# Redesigning a minibinder for Immunity protein 51

The surface this binder covers on Immunity protein 51, from Micromonospora, is a largely hydrophobic patch of β-strands, bordered by loops bearing aromatic, polar and acidic side chains.

Target sequence: MLDDPATFAPFVLLEYPHAPGTYCLILTNEQMEEVAERFEEAGAEGNGHDWEALAEAVVQTREPGLADDLSFTSESGTFAVNSTNLDALRRLASILHSAYHDEALLSALLRDAGPDTSVR

Starting binder, 63 residues: SKEAERIALEFQLRRIKRVLRRKEAGIPANPSDDPESRAYAILSIPELYAQLDEVLEKLEALN

Predicted complex (target, then binder):
Amino acid sequence: MLDDPATFAPFVLLEYPHAPGTYCLILTNEQMEEVAERFEEAGAEGNGHDWEALAEAVVQTREPGLADDLSFTSESGTFAVNSTNLDALRRLASILHSAYHDEALLSALLRDAGPDTSVR
Amino acid sequence: SKEAERIALEFQLRRIKRVLRRKEAGIPANPSDDPESRAYAILSIPELYAQLDEVLEKLEALN
């Protein structure tokens, strides 16, 4: 049974009505703008592609076993990740939800994920 | 919540419209490993319009 859509607010977890068993976790441009400053400090815009890059980095470092279960379909205006494995989406959603609401965590995750900008 | 439901419906609306535009233009669907693409690729143009209408009805009901 799917969680209340607000559980990972402002991310929304949905099940496609015409494809039961297929799920998507989304974050929209309006909500991404609320935290874009943290991404800008890290050299990114904070759009859907940037959230996708962050999510991919988080999966690789913290939950590498999830990678094969996730399929990203983000656009600049929408972060979107799909899966038939609801638990995988819940695990990712929990981390991203925490980062969204915790500036220090988000900044730390972006620092760990961001390209090395130190010129040698 | 009504806000979360609206966000989900608006997302679905955008994605259905994108698929309709591509199908009507004759662009092949890309139903590879992507669950979203597979979910929409099996629907015909009339079925996609039916889904679109259902989403629009639900959005109006939230107002």
């Amino acid at each position: 049974m799917l969680d209340d859509p607000a559980t990972f607010a402002p991310f929304v977890l949905l099940e496609y009505p015409h494809a039961p068993g297929t799920y998507c976790l989304i974050l929209t441009n309006e909500q991404m703008e609320e935290v874009a400053e943290r991404f800008e400090e890290a050299g990114a815009e904070g759009n859907g592609h940037d959230w996708e890059a962050l999510a991919e980095a988080v999966v690789q470092t913290r939950e590498p076993g999830l990678a094969d279960d996730l399929s990203f379909t983000s656009e600049s205006g929408t972060f979107a990740v799909n899966s038939t494995n609801l638990d995988a989406l819940r695990r990712l959603a929990s981390i991203l939800h925490s980062a969204y609401h915790d500036e220090a965590l988000l900044s730390a995750l972006l620092r760990d994920a961001g390209p090395d900008t130190s010129v040698r | 919540s009504k806000e979360a439901e609206r966000i989900a419906l608006e997302f679905q609306l955008r994605r259905i419209k994108r698929v309709l535009r591509r199908k009507e233009a004759g662009i092949p669907a890309n139903p590879s490993d992507d669950p979203e693409s597979r979910a929409y690729a099996i629907l015909s143009i009339p079925e996609l319009y039916a889904q679109l209408d259902e989403v629009l009805e639900k959005l109006e009901a939230l107002n």

The binder's first helix lies across the strands, with its Phe11 among target Leu14, Tyr16, Cys24, Ile26, Thr78 and Ala80. A long binder loop follows and meets the target's loops.

All structures here are computed, and all effects on binding are judged from those models rather than measured. Each step mutates the best design so far, the incumbent, and is compared with it.

## Step 1: S32V + P35G

What is your best estimate: does S32V + P35G strengthen, weaken or preserve binding?

Result: Weakens it greatly, by this prediction.

In the binder's loop, Ser32 has no steady target contact, while Pro35 rests against target Asn82. The variant cannot be placed reliably on the target. Glycine may loosen the loop, but the valine could also be responsible.

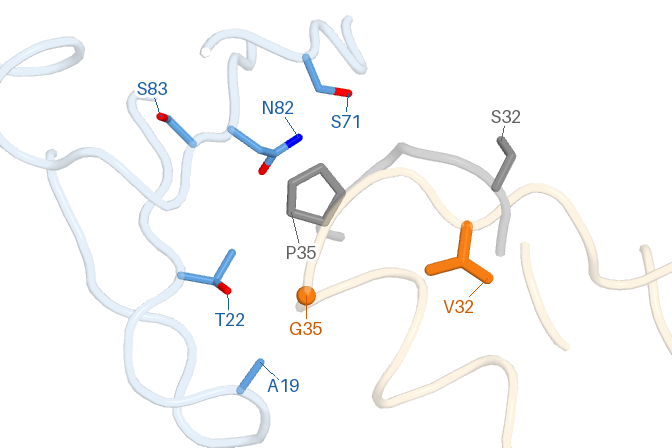
S32V + P35G near target Ala19, Thr22 and Asn82, with old side chains gray, new ones orange and target residues blue. Dashes in these pictures mark polar contacts in a single prediction; the text counts only contacts that most of the models share.

## Step 2: P35K

Does the P35K variant enhance binding?

Result: No, it sharply reduces predicted binding.

Lysine replaces the ring that meets target Asn82, and no dependable complex emerges. In this sequence context, the loop may rely on proline's stiffness.

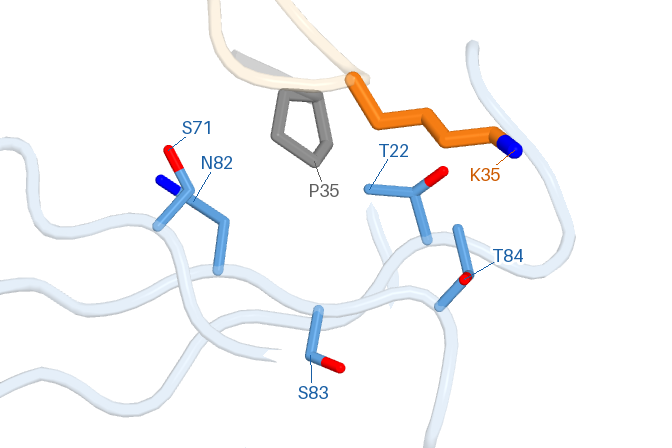
P35K with target Thr22, Ser71 and Asn82.

## Step 3: E36S

Consider E36S. Does it raise, lower or preserve binding?

Result: Raises it, in the model.

Binder Glu36 touches target Tyr16 and hydrogen-bonds to Thr73; serine instead makes a backbone hydrogen bond with Asn82. Binder Ala39 also gains contact with target Tyr16, and binder Gln51 with His18. The smaller, uncharged residue may let the loop settle more favorably. This variant becomes the incumbent.

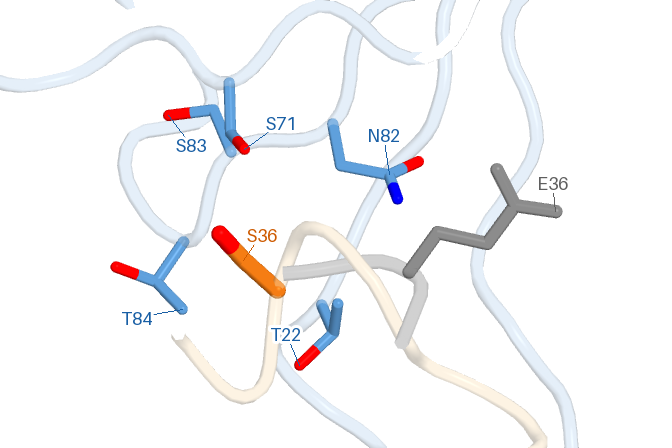
E36S near target Thr22, Ser71 and Asn82, with the old binder laid onto the new pose.

## Step 4: A39P + E54M

How would you rate A39P + E54M as a modification?

Result: Beneficial to predicted binding, most likely.

Pro39 keeps alanine's contact with target Tyr16 and its backbone hydrogen bond to His18. In the binder's second helix, Met54 reaches target Pro17, where glutamate had no steady partner. Binder Ser36 loses its bond to Asn82. Loop stiffening and new hydrophobic contact are both plausible causes, and both mutations carry forward.

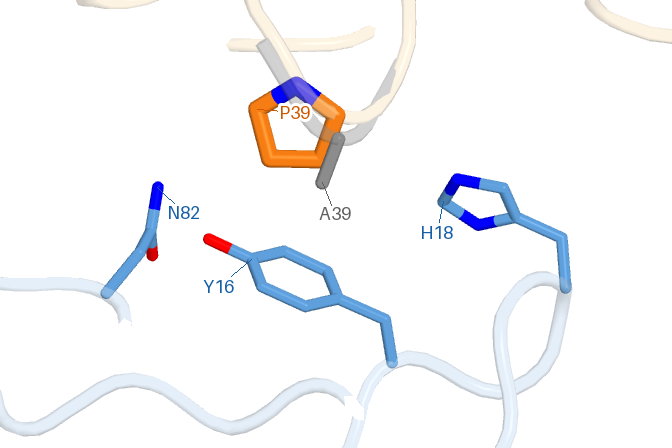
A39P with target Tyr16, His18 and Asn82.

## Step 5: R14A + L43Y

Does the R14A + L43Y variant lose affinity?

Result: Yes, a great deal of predicted affinity is lost.

Alanine cannot make the hydrogen bond from binder Arg14 to target Thr78, and tyrosine adds bulk where the loop's Leu43 meets target His18. The binding arrangement becomes uncertain, and either mutation could be the cause.

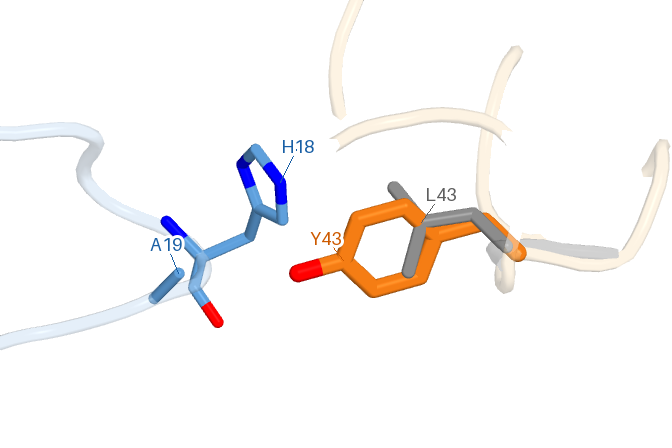
L43Y near target His18 and Ala19, with the variant laid onto the earlier design's pose.

## Step 6: E5D

Is binding worse or better with E5D?

Result: Better, as computed.

Neither glutamate nor the shorter aspartate holds a steady target contact from this spot in the binder's first helix, so the contacts do not explain the gain. Asp5 joins the incumbent.

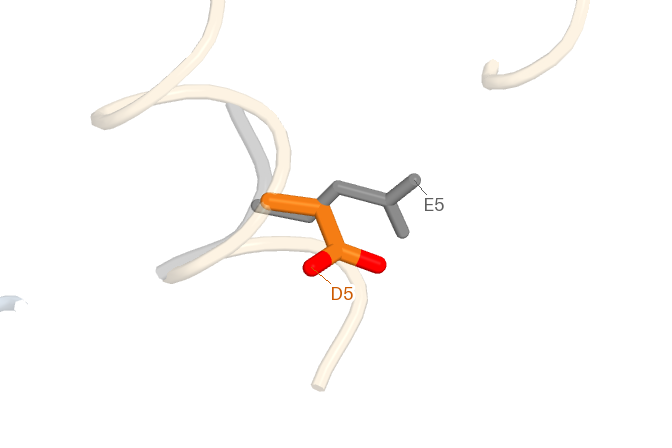
E5D, with no target residue close enough to be drawn.

## Step 7: R38S

Would you estimate that R38S strengthens, weakens or preserves binding?

Result: Roughly preserves it, by this prediction.

Arg38, in the binder's loop, only grazes target Thr73, and serine only brushes Tyr16 and Asn82. Binder Arg18 loses its salt bridge to target Glu75, suggesting that this bridge is dispensable here. The incumbent stays.

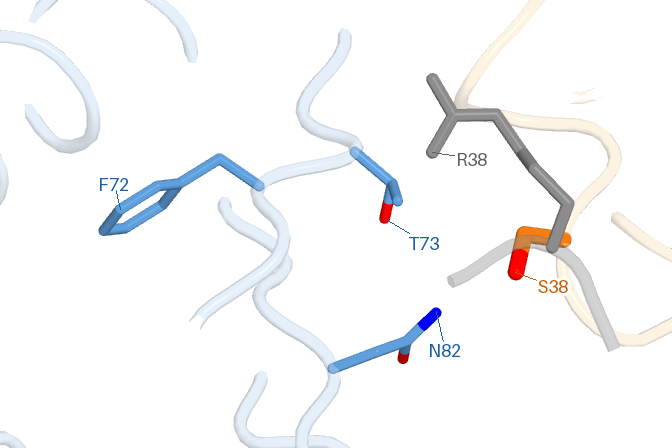
R38S with target Phe72, Thr73 and Asn82.

## Step 8: P39K

Does P39K enhance binding?

Result: No, modelled binding falls steeply.

Binder Pro39 sits against target Tyr16 and bonds through its backbone to His18. With lysine, the model finds no convincing fit. Since alanine and proline both fit, the site probably prefers a compact, uncharged residue.

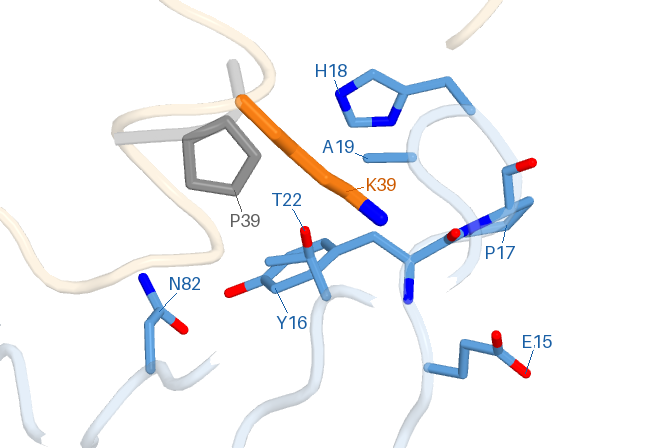
P39K near target Tyr16, Pro17 and His18, with the variant laid onto the earlier design's pose.

## Step 9: Q12L + P35K

Consider Q12L + P35K. Is binding raised, lowered or preserved?

Result: Raised, according to the prediction.

In the binder's first helix, Gln12 skims target Leu14 and Pro17, whereas leucine nestles against both and Tyr16, a good match for their nonpolar surfaces. Binder Pro35 by now only grazes target Thr22; lysine lies against Ala19, and binder Arg38 settles onto Thr73.

P35K alone was very costly in step 2. The intervening loop mutations may now accommodate it, or Leu12 may outweigh its cost. We cannot divide the credit, and both enter the incumbent.

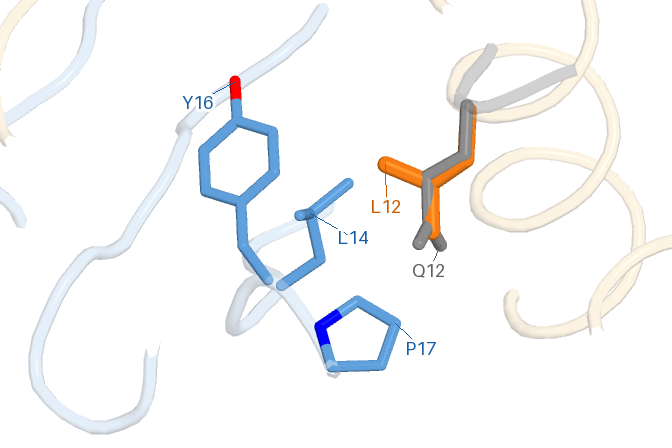
Q12L with target Leu14, Tyr16 and Pro17.

## Step 10: D5S + R15Y

How does D5S + R15Y rate as a change to binding?

Result: Harmful, most likely, in the model.

Binder position 5 still has no steady partner. Binder Arg15 hydrogen-bonds to the side chain and backbone of target Thr73 and forms a salt bridge with Glu75. Tyrosine trades these for contact with Tyr16, while binder Pro39 gains Asn82. Losing the polar network is the likelier cause, though step 6 shows that position 5 can matter.

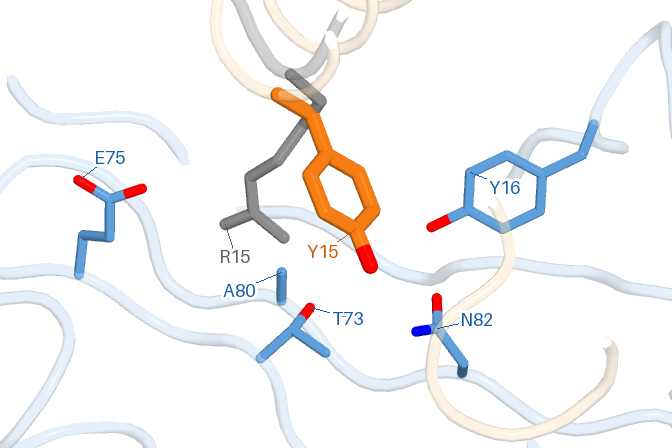
R15Y with target Tyr16, Thr73 and Glu75.

## Step 11: P39W + Y40H

Does P39W + Y40H cost the binder affinity?

Result: Yes, the predicted loss is large.

Binder Pro39 and Tyr40 both engage target Tyr16 and His18, and the variant has no trustworthy placement. Tryptophan may be too big, in keeping with step 8, but histidine's smaller, more polar ring could contribute.

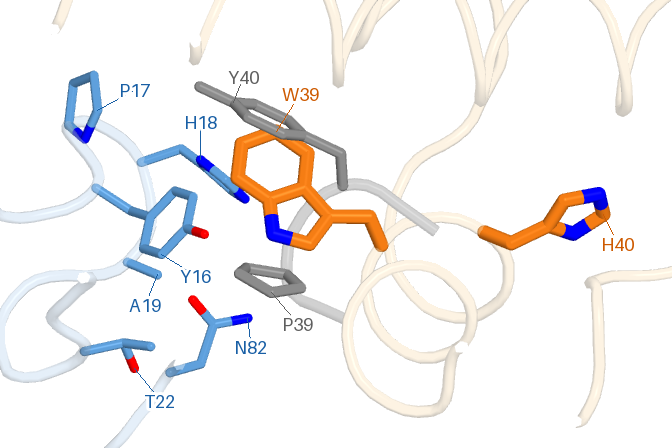
P39W + Y40H near target Tyr16 and His18, with the variant laid onto the earlier design's pose.

## Step 12: L43P

With L43P, is binding worse or better?

Result: Much worse, as modelled.

Proline shortens the side chain that meets target His18 and restricts the binder's backbone. Either effect might explain why the complex is no longer predicted with confidence.

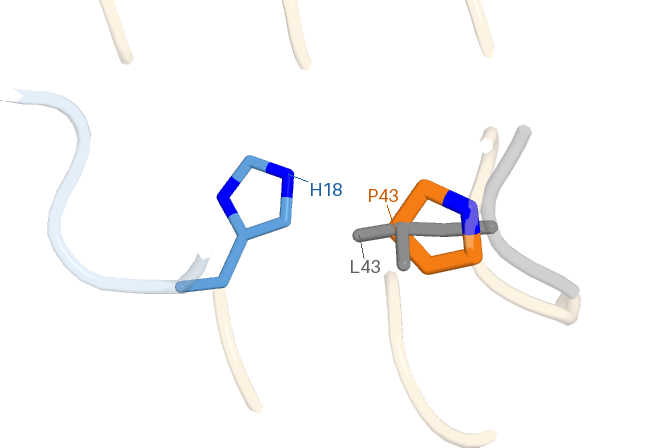
L43P beside target His18, with the variant laid onto the earlier design's pose.

## Step 13: Q51L

By your estimate, does Q51L strengthen, weaken or preserve binding?

Result: Weakens it severely, by this prediction.

From the binder's second helix, both glutamine and leucine lie against target His18. The contacts leave the drop unexplained, though glutamine's polar amide may suit this spot.

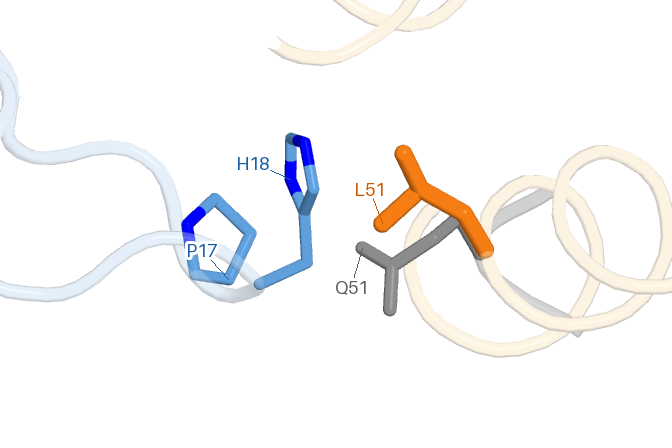
Q51L with target Pro17 and His18.

## Step 14: S37A + R38P

Does the S37A + R38P variant bind more strongly?

Result: No, computed binding is reduced.

The backbone hydrogen bond between binder Ser37 and target Asn82 disappears. Pro38 merely brushes Asn82, where arginine leaned on Thr73, and binder Lys35 leaves target Ala19. Together, the mutations appear to reshape the loop.

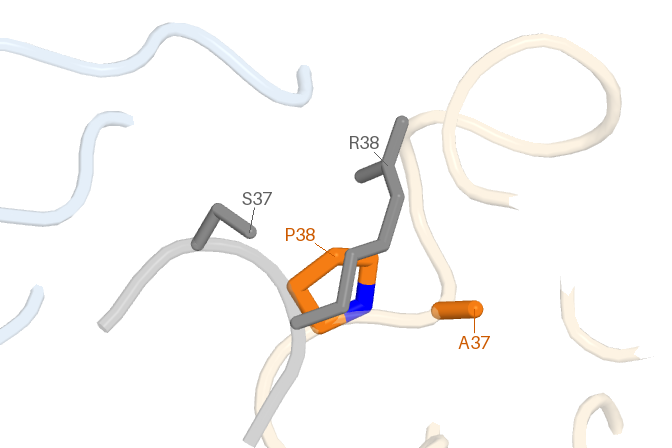
S37A + R38P, with the old binder laid onto the new pose and no target residue close enough to be drawn.

## Step 15: L43N

Consider L43N. Does it raise, lower or preserve binding?

Result: Lowers it markedly, in the prediction.

Asparagine hardly reaches target His18, and binder residues 35, 37 and 38 lose their contacts with Ala19, Asn82 and Thr73. A new salt bridge from binder Lys35 to target Glu52, and contact from binder Ser36 to target Glu75, do not compensate. With steps 5 and 12, this suggests that leucine's shape and hydrophobicity anchor the loop.

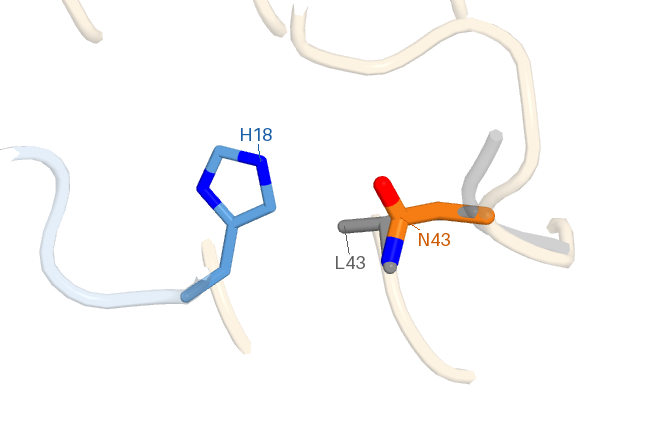
L43N beside target His18.

## Step 16: Q51K

How would you rate Q51K?

Result: Very harmful to predicted binding, most likely.

Lysine still meets target His18, but binder Met54 loses target Pro17. As both a hydrophobic and a charged replacement fare poorly, glutamine's neutral, polar character may be what counts.

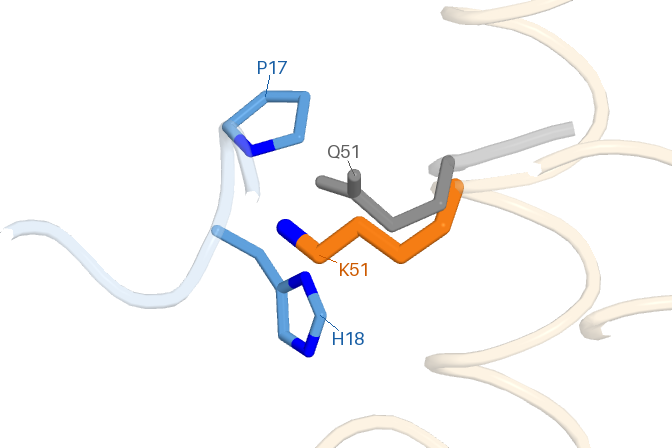
Q51K with target Pro17 and His18.

## The resulting design

The best design is the incumbent from step 9, carrying E5D + Q12L + P35K + E36S + A39P + E54M. Its interface is modelled with confidence, and its predicted binding is far better than the starting binder's.

Final sequence: SKEADRIALEFLLRRIKRVLRRKEAGIPANPSDDKSSRPYAILSIPELYAQLDMVLEKLEALN

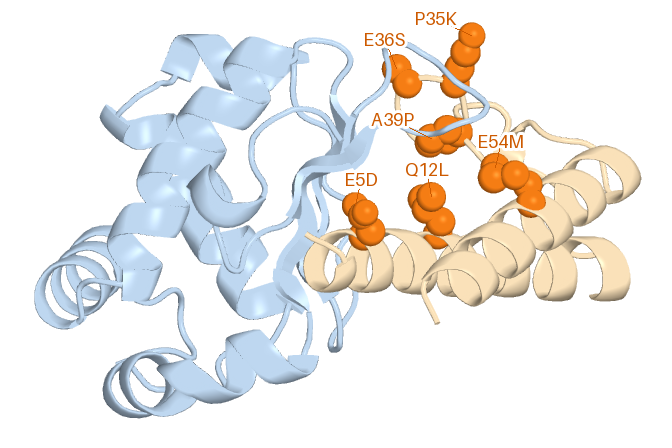
The whole final complex, with the target pale blue, the binder pale orange and side chains that differ from the start as orange spheres.

## What this target wants

Over the strands, the predictions favor a hydrophobic helix face: binder Ala4, Ile7, Ala8 and Phe11, which are never varied here, with Leu12 extending toward target Tyr16 and Pro17. Beside them, they favor keeping binder Arg14 for target Thr78 and Arg15 for Thr73 and Glu75, although neither is tested alone.

Around target Tyr16, Pro17 and His18, the favored binder has a compact residue at 39, aromatic Tyr40, aliphatic Leu43, neutral polar Gln51 and nonpolar Met54. Serine is preferred to glutamate at binder position 36 and, for no evident reason, aspartate to glutamate at 5.

The models argue against long or bulky side chains at binder position 39, proline or polar residues at 43, leucine or lysine at 51, and changes that pull the loop from target Asn82. Position 35 needs judging in context, since lysine there accompanies a large predicted loss in one design and a gain in another.